# A helical minibinder against a SpoVG family protein

The starting design is a 92-residue minibinder that lays its first two helices against a SpoVG family protein from an unclassified Candidatus Omnitrophota bacterium. Every structure and binding outcome here is computed, and none has been measured at the bench.

Target: MRPDQSTTPLSISEVDIIPVKPRNGLIAFASCVVNGQLYLGNIAIHTRLDGSGYRLVFPVKVLPNGKEIQCVPPVTRQAGDRLLEAIVEKFEALIASAKRDEDVASTARQPGGSHGNGSASTP

Starting design: MESKEEEKKFLKEIAEEMLQQLKILREIFEEEEFDDEEDEYSLENLKIILDDIDDLIEAVKETDDIELLEFVLELKKEWYKLYMEVVEKRLN

Predicted structure:
Amino acid sequence: MRPDQSTTPLSISEVDIIPVKPRNGLIAFASCVVNGQLYLGNIAIHTRLDGSGYRLVFPVKVLPNGKEIQCVPPVTRQAGDRLLEAIVEKFEALIASAKRDEDVASTARQPGGSHGNGSASTP
Amino acid sequence: MESKEEEKKFLKEIAEEMLQQLKILREIFEEEEFDDEEDEYSLENLKIILDDIDDLIEAVKETDDIELLEFVLELKKEWYKLYMEVVEKRLN
Repeated sequence: MRPDQSTTPLSISEVDIIPVKPRNGLIAFASCVVNGQLYLGNIAIHTRLDGSGYRLVFPVKVLPNGKEIQCVPPVTRQAGDRLLEAIVEKFEALIASAKRDEDVASTARQPGGSHGNGSASTP
Repeated sequence: MESKEEEKKFLKEIAEEMLQQLKILREIFEEEEFDDEEDEYSLENLKIILDDIDDLIEAVKETDDIELLEFVLELKKEWYKLYMEVVEKRLN
């Protein structure tokens, strides 16, 4: 018997999100590492037009003969779903952290903050 | 002026990325069981990849680099084997 087997062969790590000014549904770019070996970068994150969530757009490379190829389409639904889930999780964590920082700053000023010229508090 | 060597390097890097993707995908297919709907989804994406490799082969032919051509032909052969494994799994 093999007592030690992996049940999750697809590992998504080092997820990095670069938010951009929203334009035509584009809201961010993402990068990640698959199974510790394959870097995927320049993945565009778009909101869906119907507001039902997010979709990923993978980069295209242009060959010397002018033809375009999709270098890294997710082959399986599992792979596509795992990539989307990992990227969206990181994106939403980033949004939540930014919201918490705004709430803390606002709350700290109101409940006991001092009023002075900006030198005694945040300028 | 040095665009020929840059083209070969670029094409080789693409082929190597596709080889790494194949290795990851083989691990997934060996360790997980897929239902018929997921196999159909995979077949459509595998066809896209095979078409991309055909375009890569055409670009590599223009370089006259026989070793690179042999590499991308072997790459297509290995991706096609995976495609056929999924096809055969669906039939039985």

Binder helix 1 runs from the target's Pro64, past a salt bridge between binder Glu17 and target Lys61, to a patch formed by target Val34, Asn35 and Leu38. Helix 2 follows the target's strand from Lys67 into the loop spanning Gln70 to Thr76, making hydrogen bonds to its backbone. Residues from all three binder helices gather around target Val75. Each step tests a mutation against the working design, the best one so far.

## p.Glu7Trp

When p.Glu7Trp is introduced into the starting design, predicted binding weakens. Glu7, near the beginning of helix 1, rests against the target's Pro64. Tryptophan often stacks well on proline, but here the model cannot place the complex reliably. Perhaps the rigid indole fits this edge less easily than a flexible side chain. Glu7 stays.

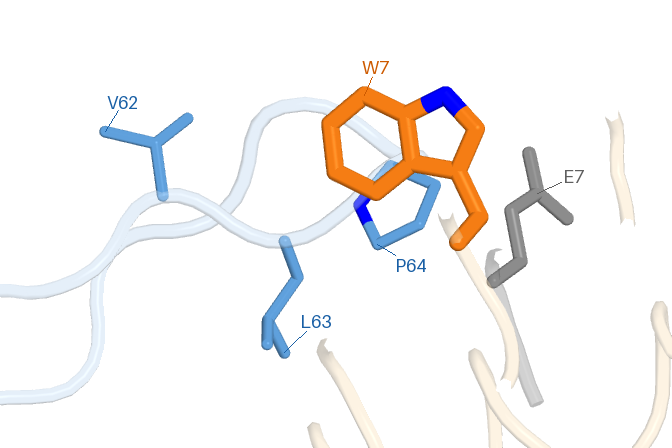
The p.Glu7Trp site beside target Val62, Leu63 and Pro64, with the old side chain gray, the new one orange and the target's residues blue. Only one of the repeated predictions is pictured each time, with dashes for its possible hydrogen bonds; the discussion ignores those that don't recur across predictions.

## p.Gln20Ile

For p.Gln20Ile and this target, the prediction is favorable. Gln20, in helix 1, only grazes target Gln37 and Leu38, whereas isoleucine settles against Gln37. A branched, nonpolar side chain probably covers this piece of strand better than an amide does. Ile20 joins the working design.

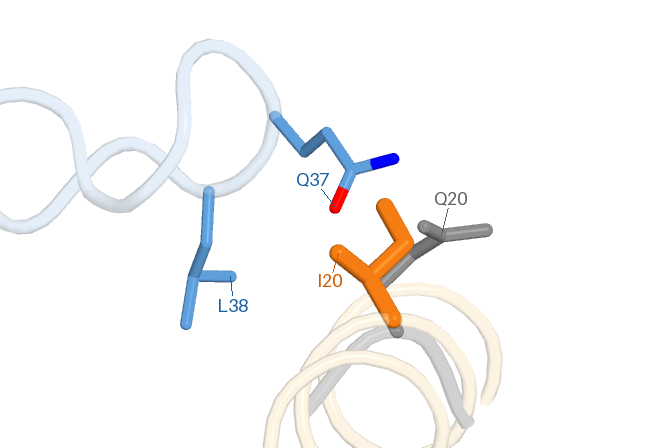
The p.Gln20Ile site with target Gln37 and Leu38.

## p.Ile24Asn

If p.Ile24Asn is engineered into this binder, the target is expected to find it a far looser partner. Ile24, a turn further along helix 1, covers target Val34, Asn35 and Leu38. With asparagine, no dependable binding arrangement emerges. The likely cost is trading hydrophobic contact for an amide that is hard to satisfy beside valine and leucine. We keep Ile24.

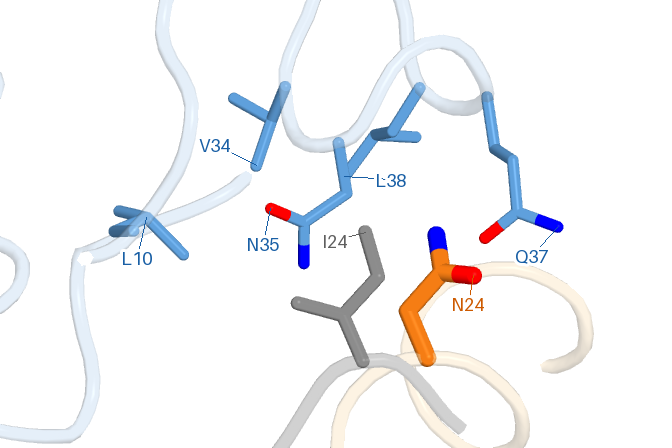
The p.Ile24Asn site among target Leu10, Val34, Asn35, Gln37 and Leu38.

## p.Asp55Trp

By the model's reckoning, the p.Asp55Trp variant is a weaker binder than the working design. Asp55, in helix 2, lies against target Lys67 and forms a salt bridge with it. Tryptophan still touches the lysine but cannot pair with its charge, and binder Ile14 loses contact with target Ile69. That second change suggests the large ring disturbs the surrounding fit. Asp55 remains.

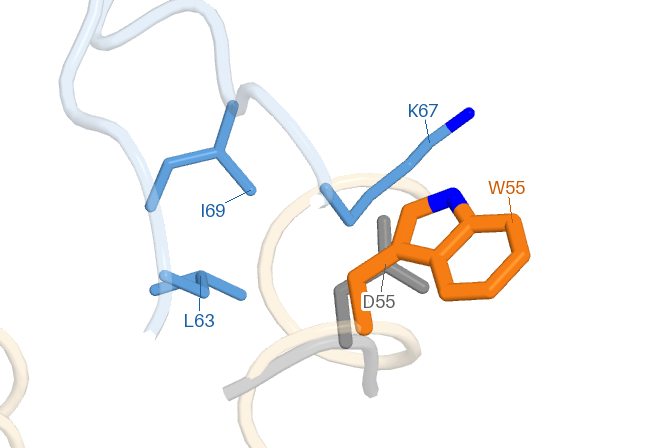
The p.Asp55Trp site near target Leu63, Lys67 and Ile69.

## p.Glu58Gln

Relative to the working design, p.Glu58Gln seems to leave predicted complex formation unaffected. Both side chains merely brush target Asn65 from helix 2, so the charge at this peripheral position appears to matter little. The mutation is not adopted.

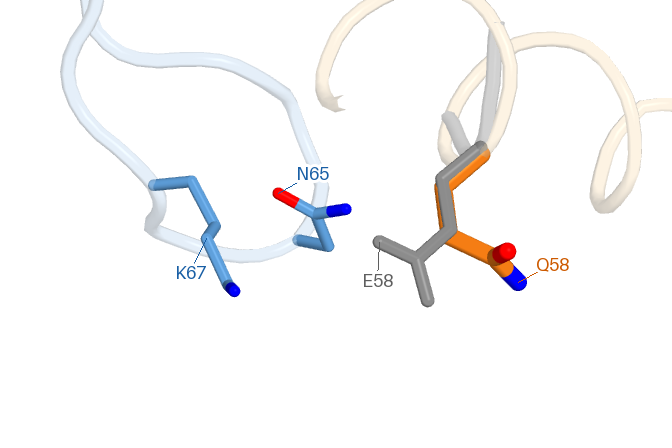
The p.Glu58Gln site with target Asn65 and Lys67.

## p.Leu11Arg

When p.Leu11Arg is introduced, modelled binding is greatly weakened. Leu11, in helix 1, meets the ring of target Pro64, and the arginine variant has no trustworthy docked structure. Proline offers nothing to compensate a positive charge, so arginine plausibly spoils a hydrophobic contact that holds this end of the helix. Leu11 is retained.

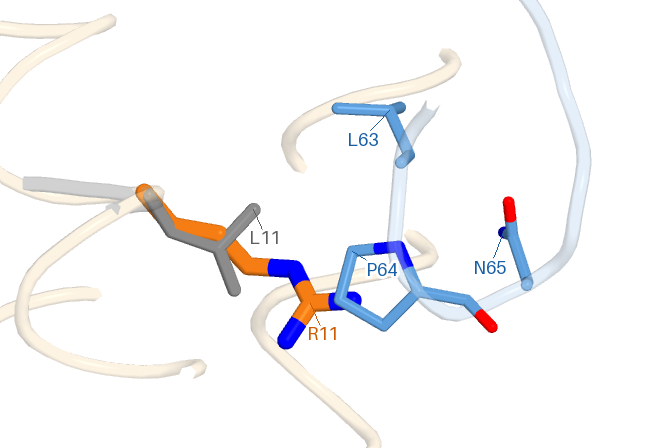
The p.Leu11Arg variant laid onto the earlier design's pose, beside target Leu63, Pro64 and Asn65.

## p.Gln21His

The computed effect of p.Gln21His on binding is favorable. Gln21, in the middle of helix 1, touches target Val72 and hydrogen-bonds to the backbone of Pro73. Histidine lies against both residues, though that hydrogen bond is not seen in this model. Its flat ring may give the nonpolar side chains a broader surface while remaining compatible with the polar backbone. His21 is carried forward with Ile20.

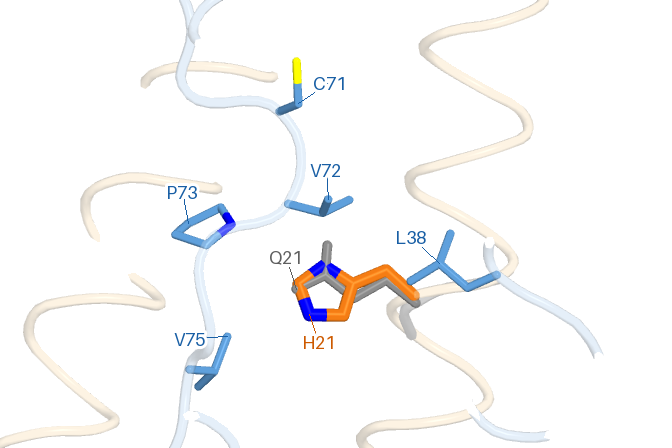
The p.Gln21His site with target Leu38, Cys71, Val72, Pro73 and Val75.

## p.Glu7Lys

If p.Glu7Lys is engineered in, the target should find the binder an essentially unchanged partner, according to the prediction. Lysine rests on target Pro64 as glutamate does. A distant hydrogen bond between binder Glu32 and target Gln78 disappears without evident cost. Since either charge serves where tryptophan does not, position 7 seems to suit a flexible chain that can leave its tip in solvent. We stay with Glu7.

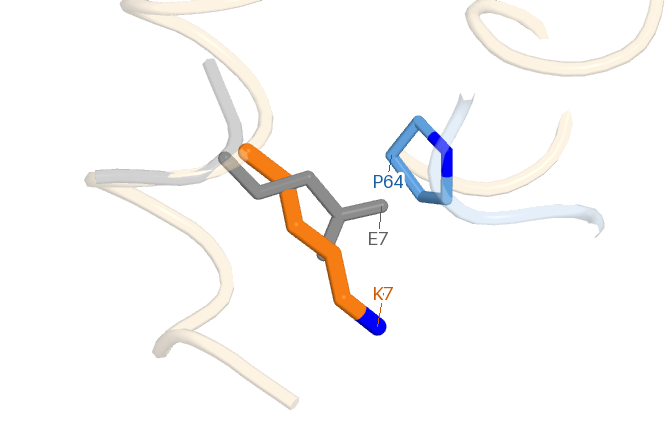
The p.Glu7Lys site next to target Pro64.

## p.Ser42Phe

By the model's estimate, the p.Ser42Phe variant binds far more weakly than the working design. Ser42, in helix 2, makes only glancing contact with target Val75 and Thr76. With phenylalanine, the placement of the binder becomes uncertain. Light contact need not mean spare room, and the ring probably crowds the spot where the target loop meets the binder. Ser42 stays.

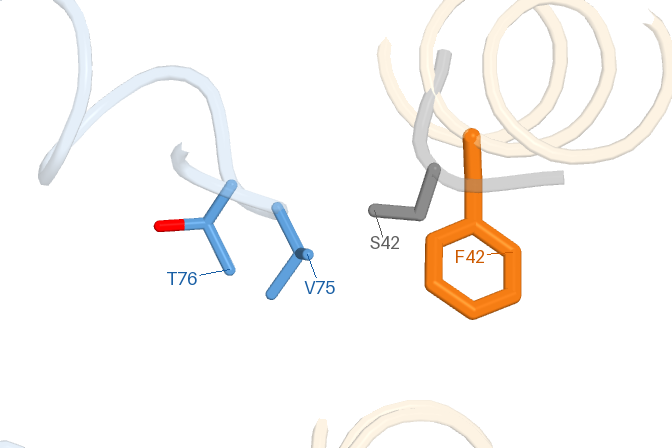
The p.Ser42Phe site facing target Val75 and Thr76.

## p.Leu25Val

Relative to the working design, p.Leu25Val appears to favor complex formation in the model. Both leucine and valine reach target Val75 from helix 1. The contacts change elsewhere: binder Asp52 gains a hydrogen bond to the backbone of target Cys71, while binder Tyr41 lets go of Val75. The shorter side chain may allow the loop to seat a little differently along helix 2. Val25 enters the working design alongside Ile20 and His21.

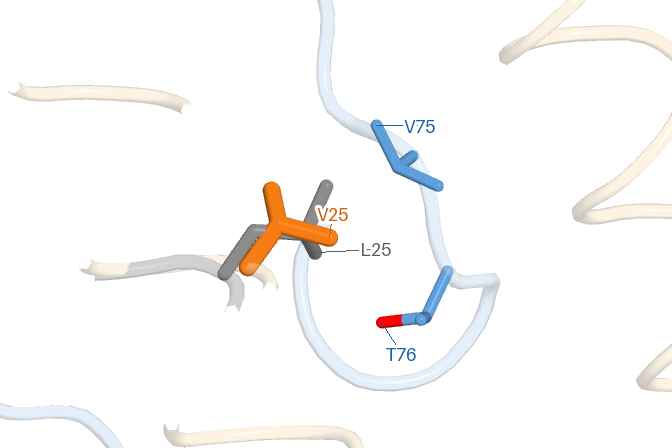
The p.Leu25Val site with target Val75 and Thr76.

## p.Asp52Asn

When p.Asp52Asn is introduced, binding is predicted to weaken. Asp52, in helix 2, leans on target Ile69 and hydrogen-bonds to the backbone of both Gln70 and Cys71. Asparagine keeps the Ile69 and Gln70 interactions but loses the Cys71 bond, and binder Met18 also parts from Cys71. Binder Ile28 and Tyr41 pick up target Pro9 and Val75, respectively, apparently without making up the loss. A carboxylate accepts hydrogen bonds through both oxygens, which likely suits successive backbone NH groups better than an amide. Asp52 is kept.

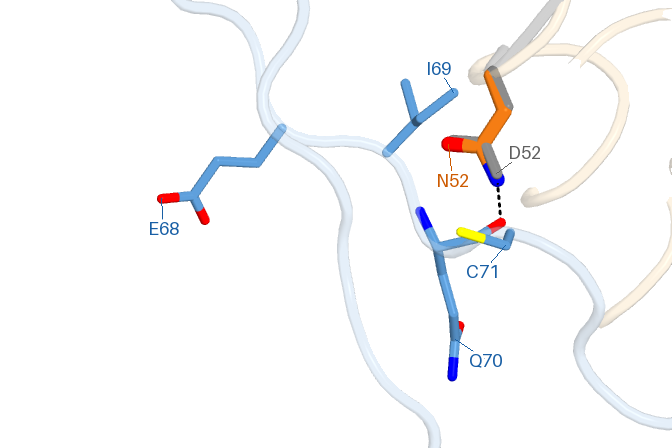
The p.Asp52Asn site along target Glu68, Ile69, Gln70 and Cys71.

## p.Asp55Ile

For p.Asp55Ile, the model finds no appreciable effect on binding. Isoleucine gives up the salt bridge to target Lys67 but stays against that side chain and also reaches Ile69. The added nonpolar contact may offset the lost ion pair, which suggests that tryptophan's trouble here is more than a missing charge. With nothing gained, Asp55 remains.

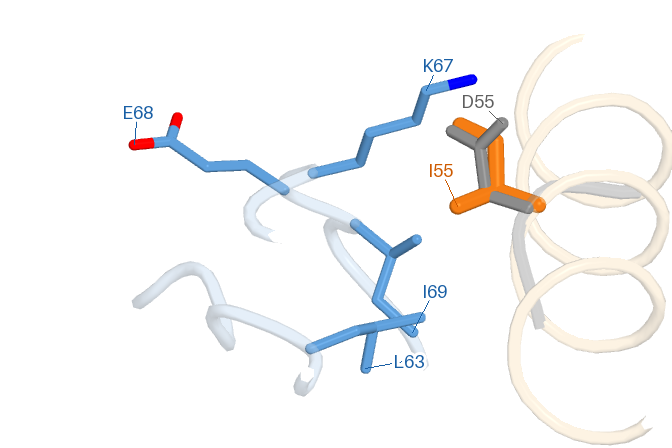
The p.Asp55Ile site with target Leu63, Lys67, Glu68 and Ile69.

## p.Leu56Phe

If p.Leu56Phe is engineered into the binder, the target is predicted to find it a looser partner. Leu56, in helix 2, scarcely reaches target Leu63. Phenylalanine makes firm contact there, and binder Phe10 gains target Lys61. Along helix 1, however, Ile14, Met18 and His21 lose the target's Ile69, Cys71 and Leu38, respectively. The ring seems to gain its local contact by shifting the neighboring helix. We keep Leu56.

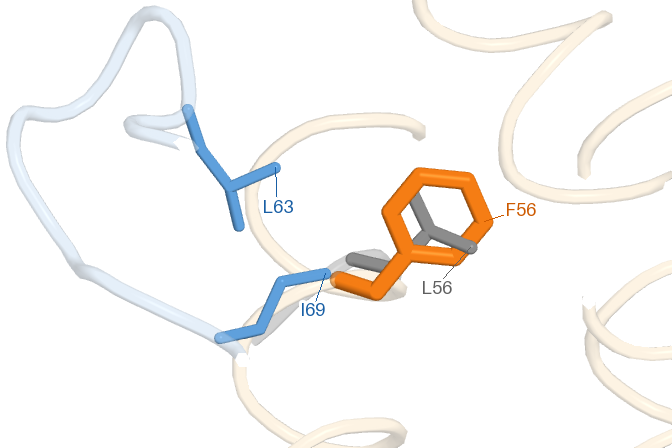
The p.Leu56Phe site near target Leu63 and Ile69.

## p.Ile20Val

By the model's reckoning, the p.Ile20Val variant is as good a binder as the working design. Ile20 now touches both Gln37 and Leu38 of the target, and valine does the same. Branched, nonpolar character appears to count for more here than the extra carbon. Ile20 is retained.

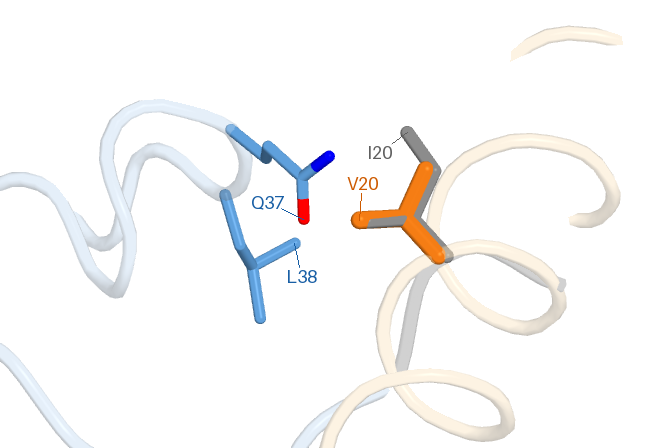
The p.Ile20Val site against target Gln37 and Leu38.

## p.Ala59Leu

Relative to the working design, p.Ala59Leu seems to disfavor the modelled complex. Ala59, late in helix 2, sits against target Leu63, and leucine extends the contact to Pro64 and Asn65. Binder Glu17 also gains target Leu38 and Val72, and Tyr41 regains Val75. But binder Leu11 loses Pro64, and Asn45 loses both its side-chain contact and its backbone hydrogen bond with target Val75. The larger residue may tilt the binder, exchanging well-placed interactions for less useful ones. Ala59 stays.

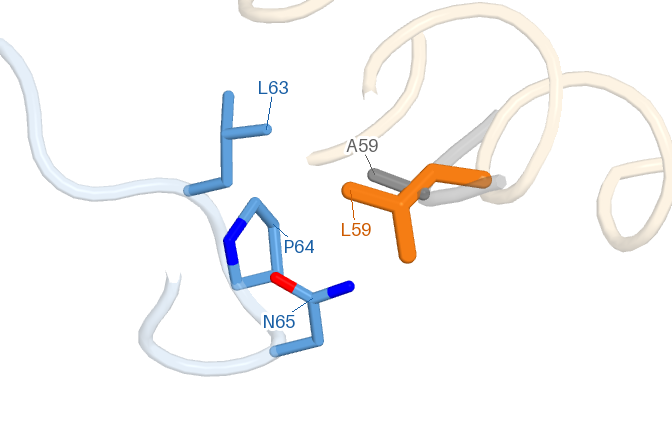
The p.Ala59Leu site with target Leu63, Pro64 and Asn65.

## p.Glu32Ile

When p.Glu32Ile is introduced, computed binding is weakened. Glu32, in the loop after helix 1, lightly touches target Pro9 and Gln78. Isoleucine instead meets target Thr76, which binder Phe34 gives up, and Asn45 again loses its contact and hydrogen bond with Val75. Binder Ser42 now bonds to the Val75 backbone, Tyr41 touches Val75, and Ile28 reaches target Pro9. Isoleucine may be competing with Phe34 and unsettling the loop's seat, though these mixed changes do not single out a cause. Glu32 remains.

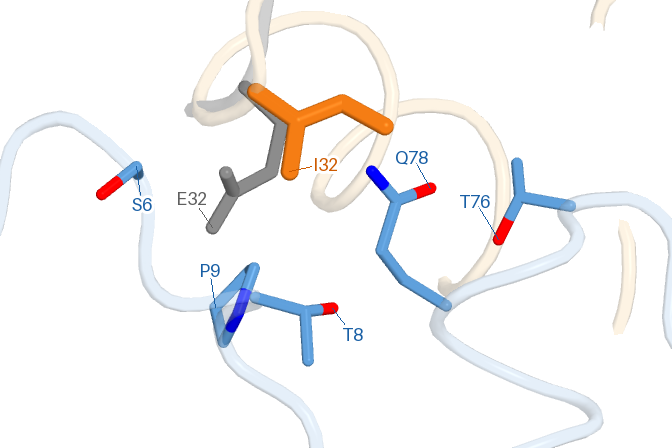
The p.Glu32Ile site near target Pro9, Thr76 and Gln78.

## The final design: p.Gln20Ile + p.Gln21His + p.Leu25Val

The best design overall carries these three mutations, all in helix 1.

Final design: MESKEEEKKFLKEIAEEMLIHLKIVREIFEEEEFDDEEDEYSLENLKIILDDIDDLIEAVKETDDIELLEFVLELKKEWYKLYMEVVEKRLN

It is predicted to bind far better than the starting design, and its interface is modelled with confidence. In this structure, His21 touches target Leu38, Val72 and Pro73 and does make a hydrogen bond to the Pro73 backbone, as the original glutamine does.

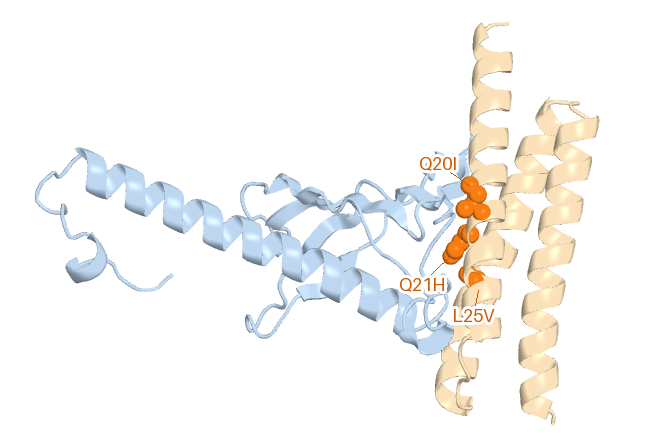
The whole final complex, with the target pale blue, the binder pale orange and the side chains of p.Gln20Ile + p.Gln21His + p.Leu25Val as orange spheres.

## What this target wants from a binder

The predictions favor hydrophobic anchors along binder helix 1: leucine at 11 against target Pro64, isoleucine at 24 over Val34 and Leu38, and isoleucine or valine at 20 against Gln37 and Leu38. They prefer histidine to glutamine at 21, beside target Val72 and Pro73, and valine to leucine at 25, against Val75.

On helix 2, they favor aspartate at 52 for the backbone of target Gln70 and Cys71. Binder Asn45, itself never mutated, also looks worth preserving, since both variants that break its hold on Val75 fare worse. There is some latitude at the edges, with glutamate or lysine at 7, aspartate or isoleucine at 55, and glutamate or glutamine at 58.

The predictions argue against polar or charged replacements at 11 and 24, and against isoleucine at 32. They also disfavor added bulk: tryptophan at 7 or 55, phenylalanine at 42 or 56, and leucine at 59. Small side chains at 42 and 59 appear to leave the room both helices need to lie against the target together.